The target is a stress-response A/B barrel domain-containing protein.

Target sequence: MSDIEHIVLWPFKNTSDLEFAAQAIKSTVGKARHDGEPYVLSVKCGTTRPSPPVRSRGFNLASIIRFRTDDDRSYFVKEDPAHKELVGLVKDKLASDILVLDFIDGAVEHIPTTAC

Starting antibody Fv, with heavy (HC) and light (LC) chains each numbered sequentially: VH: EVQLVQSGAEVKKPGSSVKVSCKASGYTFIYSVMHWVRQAPGQGLEWIGEIEPGHGVRNYNQKFKDRATLTVDKSTSTAYMELSSLRSEDTAVYYCAQESQLTDFGGLLGIWGQGTLVTVSS VL: DIQMTQSPSSVSASVGDRVTITCKASQGISAQLAWYQQKPGKSPKLLIYATGYLMSGVPSRFSDSGSGTDFTLTISSLQPEDFATYFCQQTYDDPPTFGGGTKVEIK

In silico complex, binder last:
């Protein structure tokens, strides 16, 4: 089964907000429901480590949310009220755009340029 | 500060092609989806397509897929839109726009080039 | 494709007036709607995204609301610099489609 790993790298303005943000991400994912049922497989979230040499490019928090299907990922980001609540809690604390990466473990593939 | 600078206005004859350039500065070009949108005189906005430079993925509005080609030159941080078999109804201002990643869904056009007027007349 | 229908096509208003612009989607798009401002001779500028979230630097007199198919943009007290055309855009499904625009004219 090809679970989707949904990575977000977060560029928070102030390191004093990182604990609040990590807690907000975990709490919000825990509230996520589709037709009354939980559908998020897991969430991981933490401060990016400043190991020398530091190459974070300003992204000081990372989260990984795992979904069973792309439909579940799409529902989370576009429809789930829990996600909209999270955006409202954190959007004004960010220094710049987030970075979003989706992948399937073990899938190394050519993405078709003619899809749809 | 991110800027998108487009090539200058063009006058073309029906049946010819046009290639509009869009040079990006002040950001990492390979991290962003570049969109192309046109606006005919007195008309609304029409999405032509998008290109993601990191993966080379291109998506086109079905209306344009047989005539439009989106490419990038990573070494110069420049995106290109080519439209072939031009007709008078292709007269429009053509914009490049960089997708802003404000949330974890796409399609938000936060940074726009200045536009390139393409006039198609006999 | 999801069709976006804006109304009115134009509105004339005085400085200080409240202006409301509507946008209707041909199918449900949740809250996946953005608003753009375009001044004459300029490229569009993103004002509001995901229904309710103002871009940095956008004055608080701008707001929007809606979910599903019916959306509104409100300018609570029109200023001279708000003379522009306003477009909605759905970001729910490809291709992302725009409304036909609403021209706001200052009397």
């Amino acid at each position: 089964m090809s679970d989707i790993e949904h990575i977000v790298l977060w560029p928070f303005k102030n390191t004093s907000d990182l604990e609040f943000a990590a807690q907000a991400i975990k709490s919000t994912v825990g509230k996520a429901r589709h037709d009354g049922e939980p559908y998020v497989l897991s969430v991981k979230c933490g401060t990016t480590r400043p190991s020398p040499p530091v190459r974070s490019r300003g992204f000081n928090l990372a989260s990984i949310i795992r979904f069973r299907t792309d439909d579940d990922r799409s529902y989370f980001v576009k429809e789930d009220p829990a996600h909209k609540e999270l955006v409202g809690l954190v959007k004004d604390k960010l220094a710049s755009d987030i970075l979003v990466l989706d992948f399937i473990d073990g899938a190394v593939e050519h993405i078709p340029t003619t899809a749809c | 500060e991110v800027q998108l600078v487009q090539s200058g206005a063009e006058v073309k004859k029906p049946g010819s092609s046009v290639k509009v350039s869009c040079k990006a500065s002040g950001y990492t070009f390979i991290y962003s989806v570049m969109h192309w949108v046109r606006q005919a005189p007195g008309q609304g906005l029409e999405w032509i397509g998008e290109i993601e430079p990191g993966h080379g993925v291109r998506n086109y509005n079905q209306k344009f897929k047989d005539r439009a080609t989106l490419t990038v030159d990573k070494s110069t941080s420049t995106a290109y839109m080519e439209l072939s078999s031009l007709r008078s109804e292709d007269t429009a201002v053509y914009y490049c726009a960089q997708e802003s990643q404000l949330t974890d869904f796409g399609g938000l056009l936060g940074i726009w080039g200045q536009g390139t007027l393409v006039t198609v007349s006999s | 494709d999801i069709q976006m229908t804006q109304s009115p096509s134009s509105v004339s208003a005085s400085v200080g007036d409240r202006v409301t612009i509507t946008c209707k989607a041909s199918q449900g798009i949740s809250a996946q709607l953005a608003w753009y401002q375009q001044k004459p001779g300029k490229s569009p500028k993103l004002l509001i995204y995901a229904t309710g979230y103002l871009m940095s630097g956008v004055p608080s007199r701008f707001s929007d609301s809606g979910s599903g198919t019916d959306f509104t943009l409100t300018i609570s007290s029109l200023q001279p610099e708000d003379f522009a055309t306003y477009f909605c855009q759905q970001t729910y499904d490809d291709p992302p489609t725009f409304g036909g625009g609403t021209k706001v004219e200052i009397k």

Every structure and outcome here comes from computed predictions, not from measurements.

Should HC Asp104Val be considered a gain-of-binding mutant?

Prediction: No, it loses a great deal of binding against the starting design. In CDR-H3, Asp104 hydrogen-bonds to target His6 and His83 and packs against target Val77 and Val100. Valine cannot make those side-chain bonds, which probably explains why the mutant cannot be placed reliably on the target. The start remains the working design.

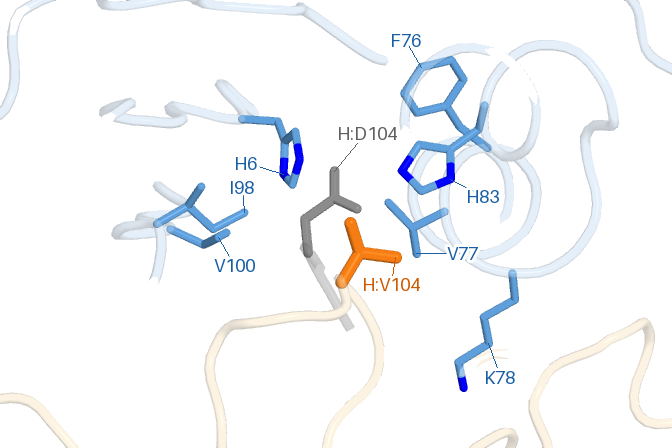
HC Asp104Val is overlaid on the earlier pose near target His6 and His83, with the old side chain gray, the new one orange and target residues blue. Throughout, dashed lines are the polar contacts of just the one model drawn; the description keeps to bonds found in a majority of the models.

Would you expect HC Gln101Ala to destabilise the complex?

Prediction: No, stability likely stays about the same. This CDR-H3 residue bonds to target Asp97 and Ile98 through its backbone, and alanine does too. Packing on target Val100 is lost, as is a bond from LC Ala50 to target Lys84, at little apparent cost. The backbone seems to matter most here. Gln101 stays.

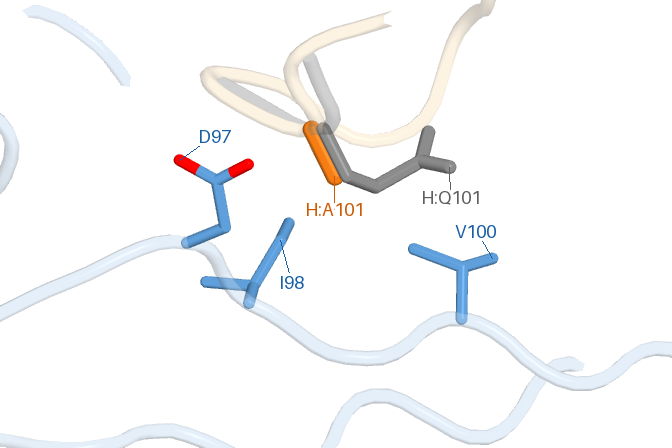
HC Gln101Ala is shown with target Asp97, Ile98 and Val100.

Would HC Tyr31Gln disrupt binding to the target?

Prediction: Yes, binding is severely disrupted. Tyr31 in CDR-H1 only grazes target Arg57, yet the glutamine mutant has no dependable pose. So light a contact does not explain the loss, though the ring may help shape the loop. Tyr31 is retained.

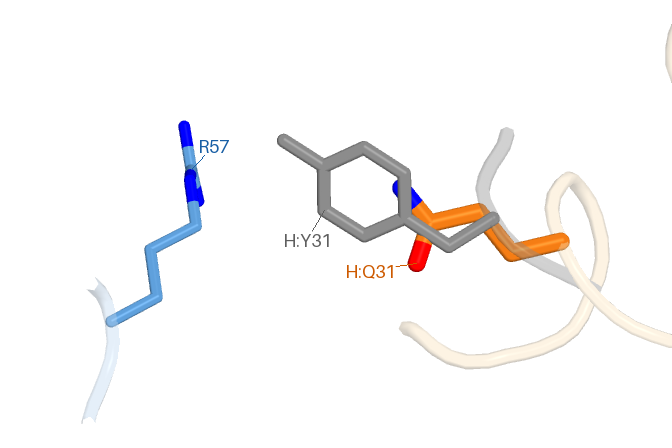
HC Tyr31Gln is shown with target Arg57.

Is binding worse or better with HC Leu102Ile?

Prediction: Better. In CDR-H3, leucine brushes target Asp97, while isoleucine brushes both Asp97 and Ile98. Elsewhere, LC Ala50 loses its bond to target Lys84 and LC Tyr92 stops packing on target Lys78. These contacts hardly explain a gain; perhaps the beta-branched side chain steadies the neighbouring backbone bonds. The edit joins the working design.

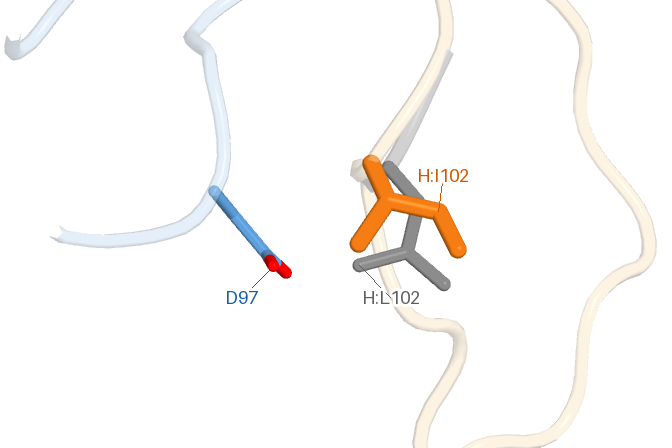
HC Leu102Ile is shown with target Asp97.

Would HC Asp104Glu with LC Tyr53Leu bind any differently from the working design?

Prediction: Yes, far more weakly, with no trustworthy placement on the target. Glutamate keeps the CDR-H3 charge but may be too long to fit against target His6 and His83. In CDR-L2, leucine replaces a tyrosine that bonds to the backbone of target Lys84 and lies along that helix. Either edit could be responsible, and neither is kept.

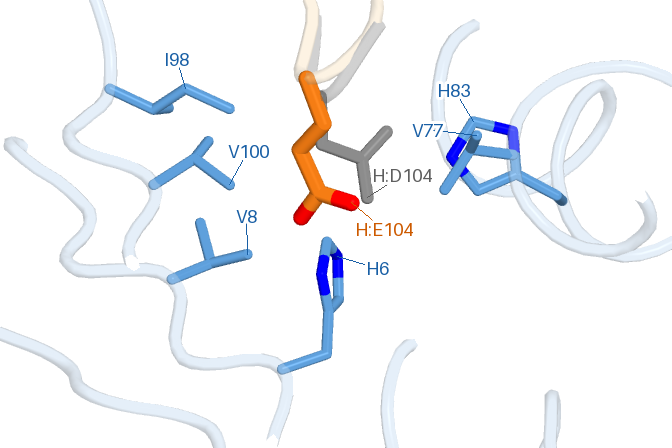
HC Asp104Glu is overlaid on the earlier pose near target His6, Val8 and His83.

In short, what is the expected effect of LC Thr51Ser on binding?

Prediction: It is expected to diminish binding greatly. Thr51 in CDR-L2 bonds to target Lys84 through its backbone, which serine could also do, yet no convincing complex emerges. The contact leaves this unexplained, although the missing methyl group may support the loop's shape. The edit is dropped.

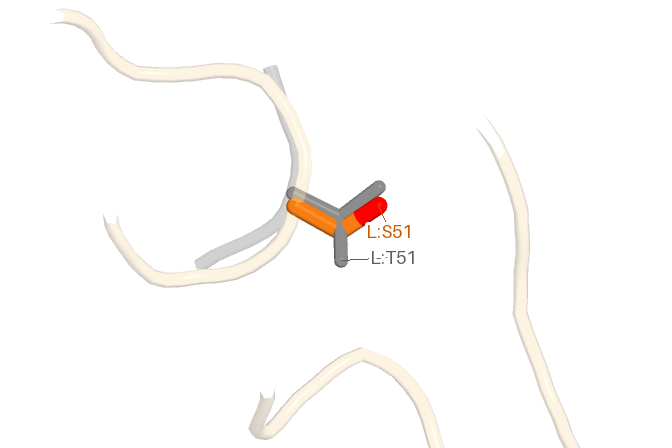
LC Thr51Ser is overlaid on the earlier pose, with no target residue close enough to draw.

Should HC Asn59His be considered a gain-of-binding mutant?

Prediction: No, it loses binding heavily. Asn59 in CDR-H2 lightly touches Thr114 and Ala115 in the target's tail. With histidine the pose becomes uncertain, possibly because a ring fits poorly where the small amide sits. Asn59 stays.

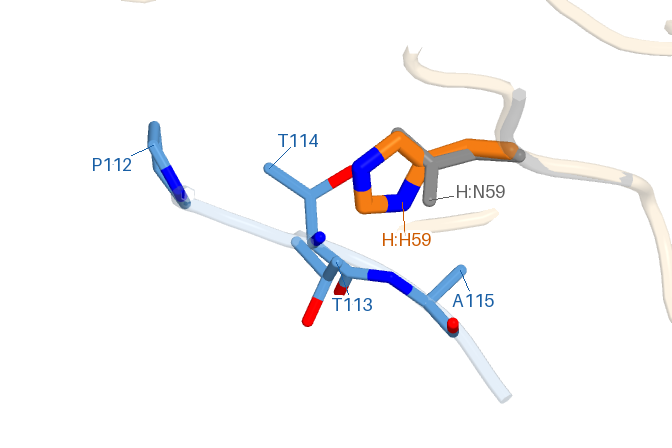
HC Asn59His is overlaid on the earlier pose beside target Pro112 through Ala115.

Would you expect HC Asn59Phe with HC Phe105Asp to destabilise the complex?

Prediction: Yes, the complex is likely much less stable, and its arrangement cannot be modelled with confidence. HC position 59 again receives a ring. In CDR-H3, Phe105 skims target Val77 and Lys78; aspartate might pair with the lysine, but it removes a large hydrophobic surface. The two effects cannot be separated, and both edits are set aside.

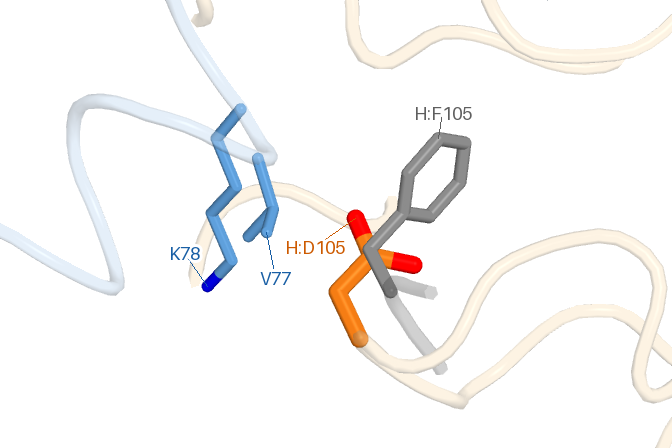
HC Phe105Asp is overlaid on the earlier pose near target Val77 and Lys78.

Would LC Leu54Phe with LC Asp94Asn disrupt binding?

Prediction: Yes, binding is badly disrupted. Leu54 in CDR-L2 bonds through its backbone to target Lys91, while Asp94 in CDR-L3 has no consistent target contact. The mutant yields no reliable pose. Extra bulk in one loop or lost charge in the other could be the cause, but the contacts do not say which. Neither edit is carried forward.

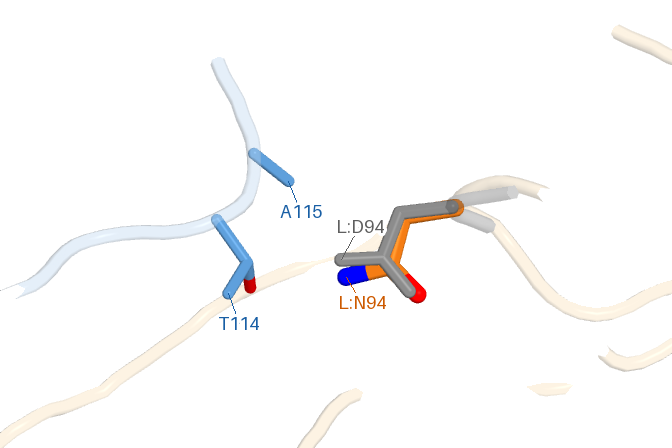
LC Asp94Asn is overlaid on the earlier pose near target Thr114 and Ala115.

Is binding worse or better with HC Tyr27Lys?

Prediction: Better. Tyr27 in CDR-H1 makes only glancing contact with target Arg57, and lysine makes no lasting contact at all. No new interaction accounts for the gain, so the effect may be indirect, through the loop's conformation. Lys27 enters the working design alongside HC Ile102.

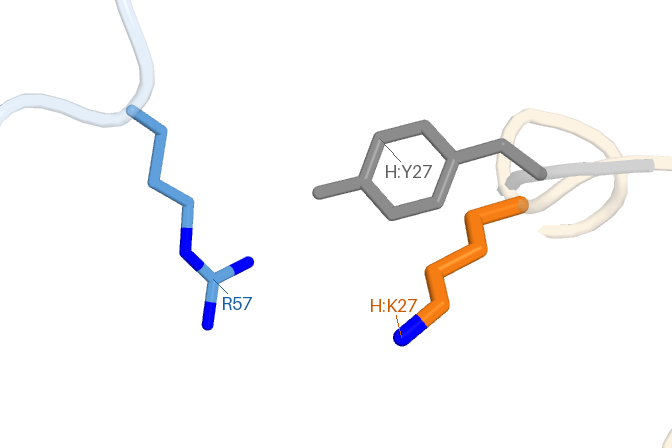
HC Tyr27Lys is shown with target Arg57.

Would LC Ser30Glu bind any differently from the working design?

Prediction: Yes, far more weakly. Ser30 in CDR-L1 hydrogen-bonds to the backbone of target Lys78 and packs on target Glu79. Glutamate lacks the hydroxyl donor and would bring a negative charge beside that acidic residue, plausibly explaining why no well-defined complex is obtained. Ser30 is retained.

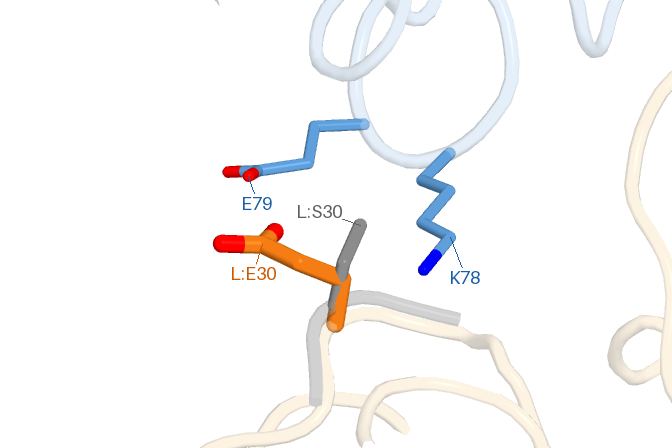
LC Ser30Glu is overlaid on the earlier pose beside target Lys78 and Glu79.

Briefly, what is the expected effect of LC Tyr92Ala on binding?

Prediction: It is expected to diminish binding. Alanine preserves this CDR-L3 residue's backbone bond to target Lys78 but gives up the hydrogen bond and packing with target Glu79. LC Ser30 also loses its bond to the target backbone. New packing, of HC Arg58 on target Thr114 and HC Phe105 on target Lys78, apparently fails to compensate. Tyr92 stays.

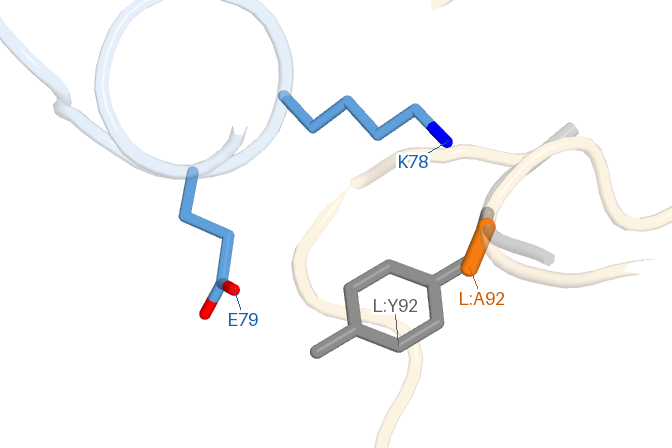
LC Tyr92Ala is shown with target Lys78 and Glu79.

Should HC His55Ser be considered a gain-of-binding mutant?

Prediction: No, it loses binding. Neither histidine nor serine at this CDR-H2 position touches the target consistently, so the contacts offer no explanation. Histidine may help organise the surrounding loops, and it remains in the working design.

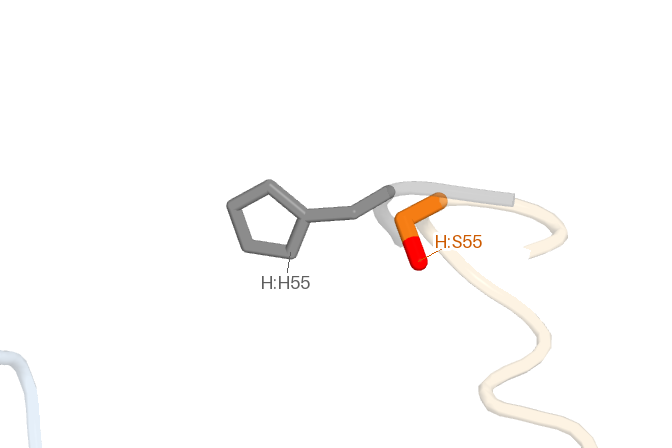
HC His55Ser is shown, with no target residue close enough to draw.

Would you expect LC Tyr53Glu to destabilise the complex?

Prediction: Yes, the complex is likely destabilised. Glutamate forms a salt bridge with target Lys91 and still packs on it and on target Val87. However, it loses the tyrosine's bond to the backbone of target Lys84 and its packing on target Lys84 and Gly88. A hydrogen bond from HC Tyr31 to target Arg57 also disappears. Broad coverage of the helix seems worth more than the charge pair, and Tyr53 is kept.

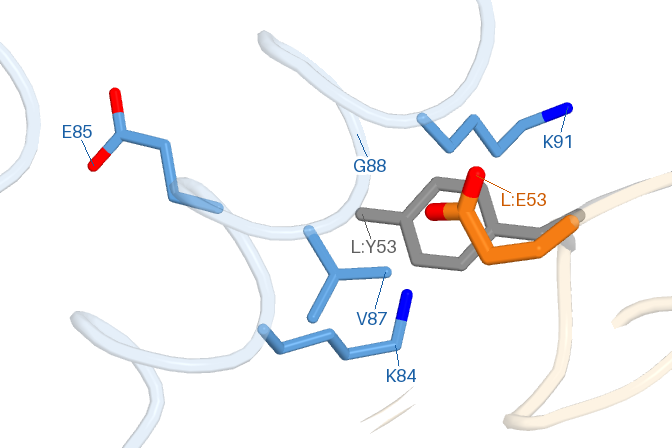
LC Tyr53Glu is shown with target Lys84, Val87, Gly88 and Lys91.

Would LC Thr51Val with LC Pro95His disrupt binding?

Prediction: No, the pair enhances binding. Val51 keeps the backbone bond to target Lys84. Valine shares threonine's branched shape, which serine lacks, suggesting that shape matters more here than a hydroxyl. In CDR-L3, neither Pro95 nor His95 has a stable target contact. The contacts do not explain the gain, and neither edit can take sole credit. Both join the working design.

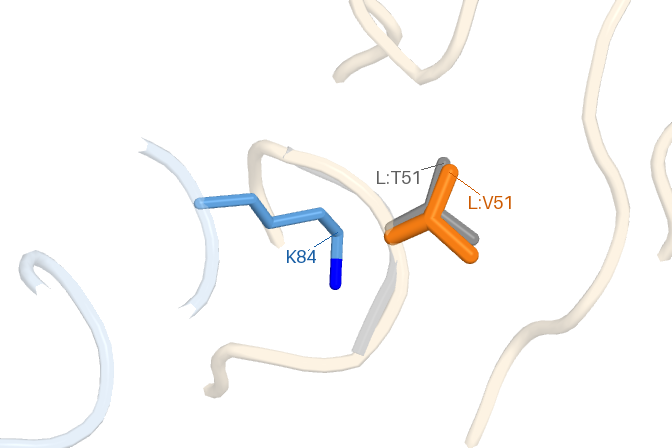
LC Thr51Val is shown with target Lys84.

Is binding worse or better with LC His95Val?

Prediction: Neither; it is essentially unchanged. Like histidine, valine makes no persistent contact with the target. Histidine itself therefore seems dispensable, although this does not reveal whether removing the proline helps. His95 stays.

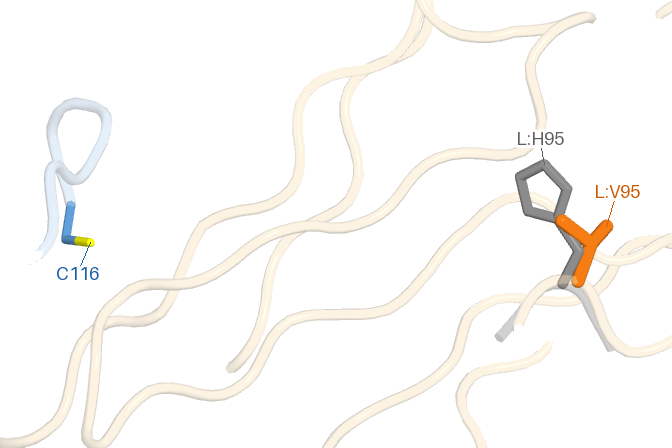
LC His95Val is shown with target Cys116.

The best design overall carries HC Tyr27Lys, HC Leu102Ile, LC Thr51Val and LC Pro95His. It is predicted to bind far better than the start, with a confidently modelled interface.

Final design: VH: EVQLVQSGAEVKKPGSSVKVSCKASGKTFIYSVMHWVRQAPGQGLEWIGEIEPGHGVRNYNQKFKDRATLTVDKSTSTAYMELSSLRSEDTAVYYCAQESQITDFGGLLGIWGQGTLVTVSS VL: DIQMTQSPSSVSASVGDRVTITCKASQGISAQLAWYQQKPGKSPKLLIYAVGYLMSGVPSRFSDSGSGTDFTLTISSLQPEDFATYFCQQTYDDHPTFGGGTKVEIK

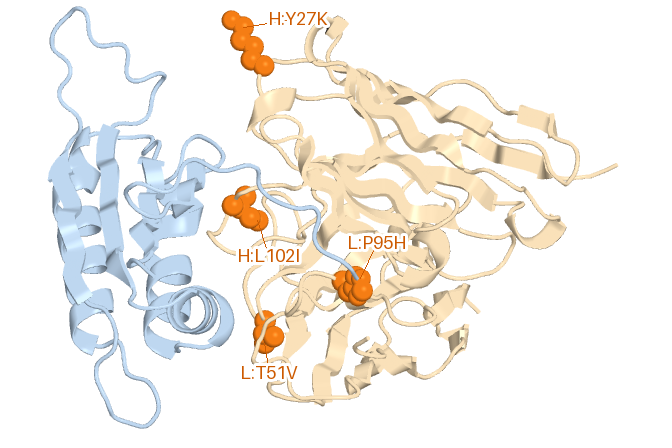
The whole final complex is shown with the target pale blue, the binder pale orange and side chains that differ from the start as orange spheres.

The predictions favor a binder that holds this target through CDR-H3 and the light-chain loops. In CDR-H3, they favor the short acid Asp104 against target His6 and His83, isoleucine at 102, and a backbone at 101 that bonds to target Asp97 and Ile98, with either glutamine or alanine as the side chain. HC Thr103 and Phe105 add packing on target Val87 and Val77, respectively. On the light chain, they favor aromatic Tyr53 along the target helix from Lys84 to Lys91, with Tyr92 and the small hydrogen-bond donor Ser30 at target Lys78 and Glu79. A beta-branched residue appears to suit LC 51, and lysine is preferred to tyrosine at HC 27 despite having no regular contact.

The predictions argue against making HC 104 hydrophobic, placing glutamate at LC 30 or 53, trimming LC Tyr92, and putting a ring at HC 59. They also favor keeping HC Tyr31 and His55, which shows that a residue with little or no target contact is not necessarily free to change.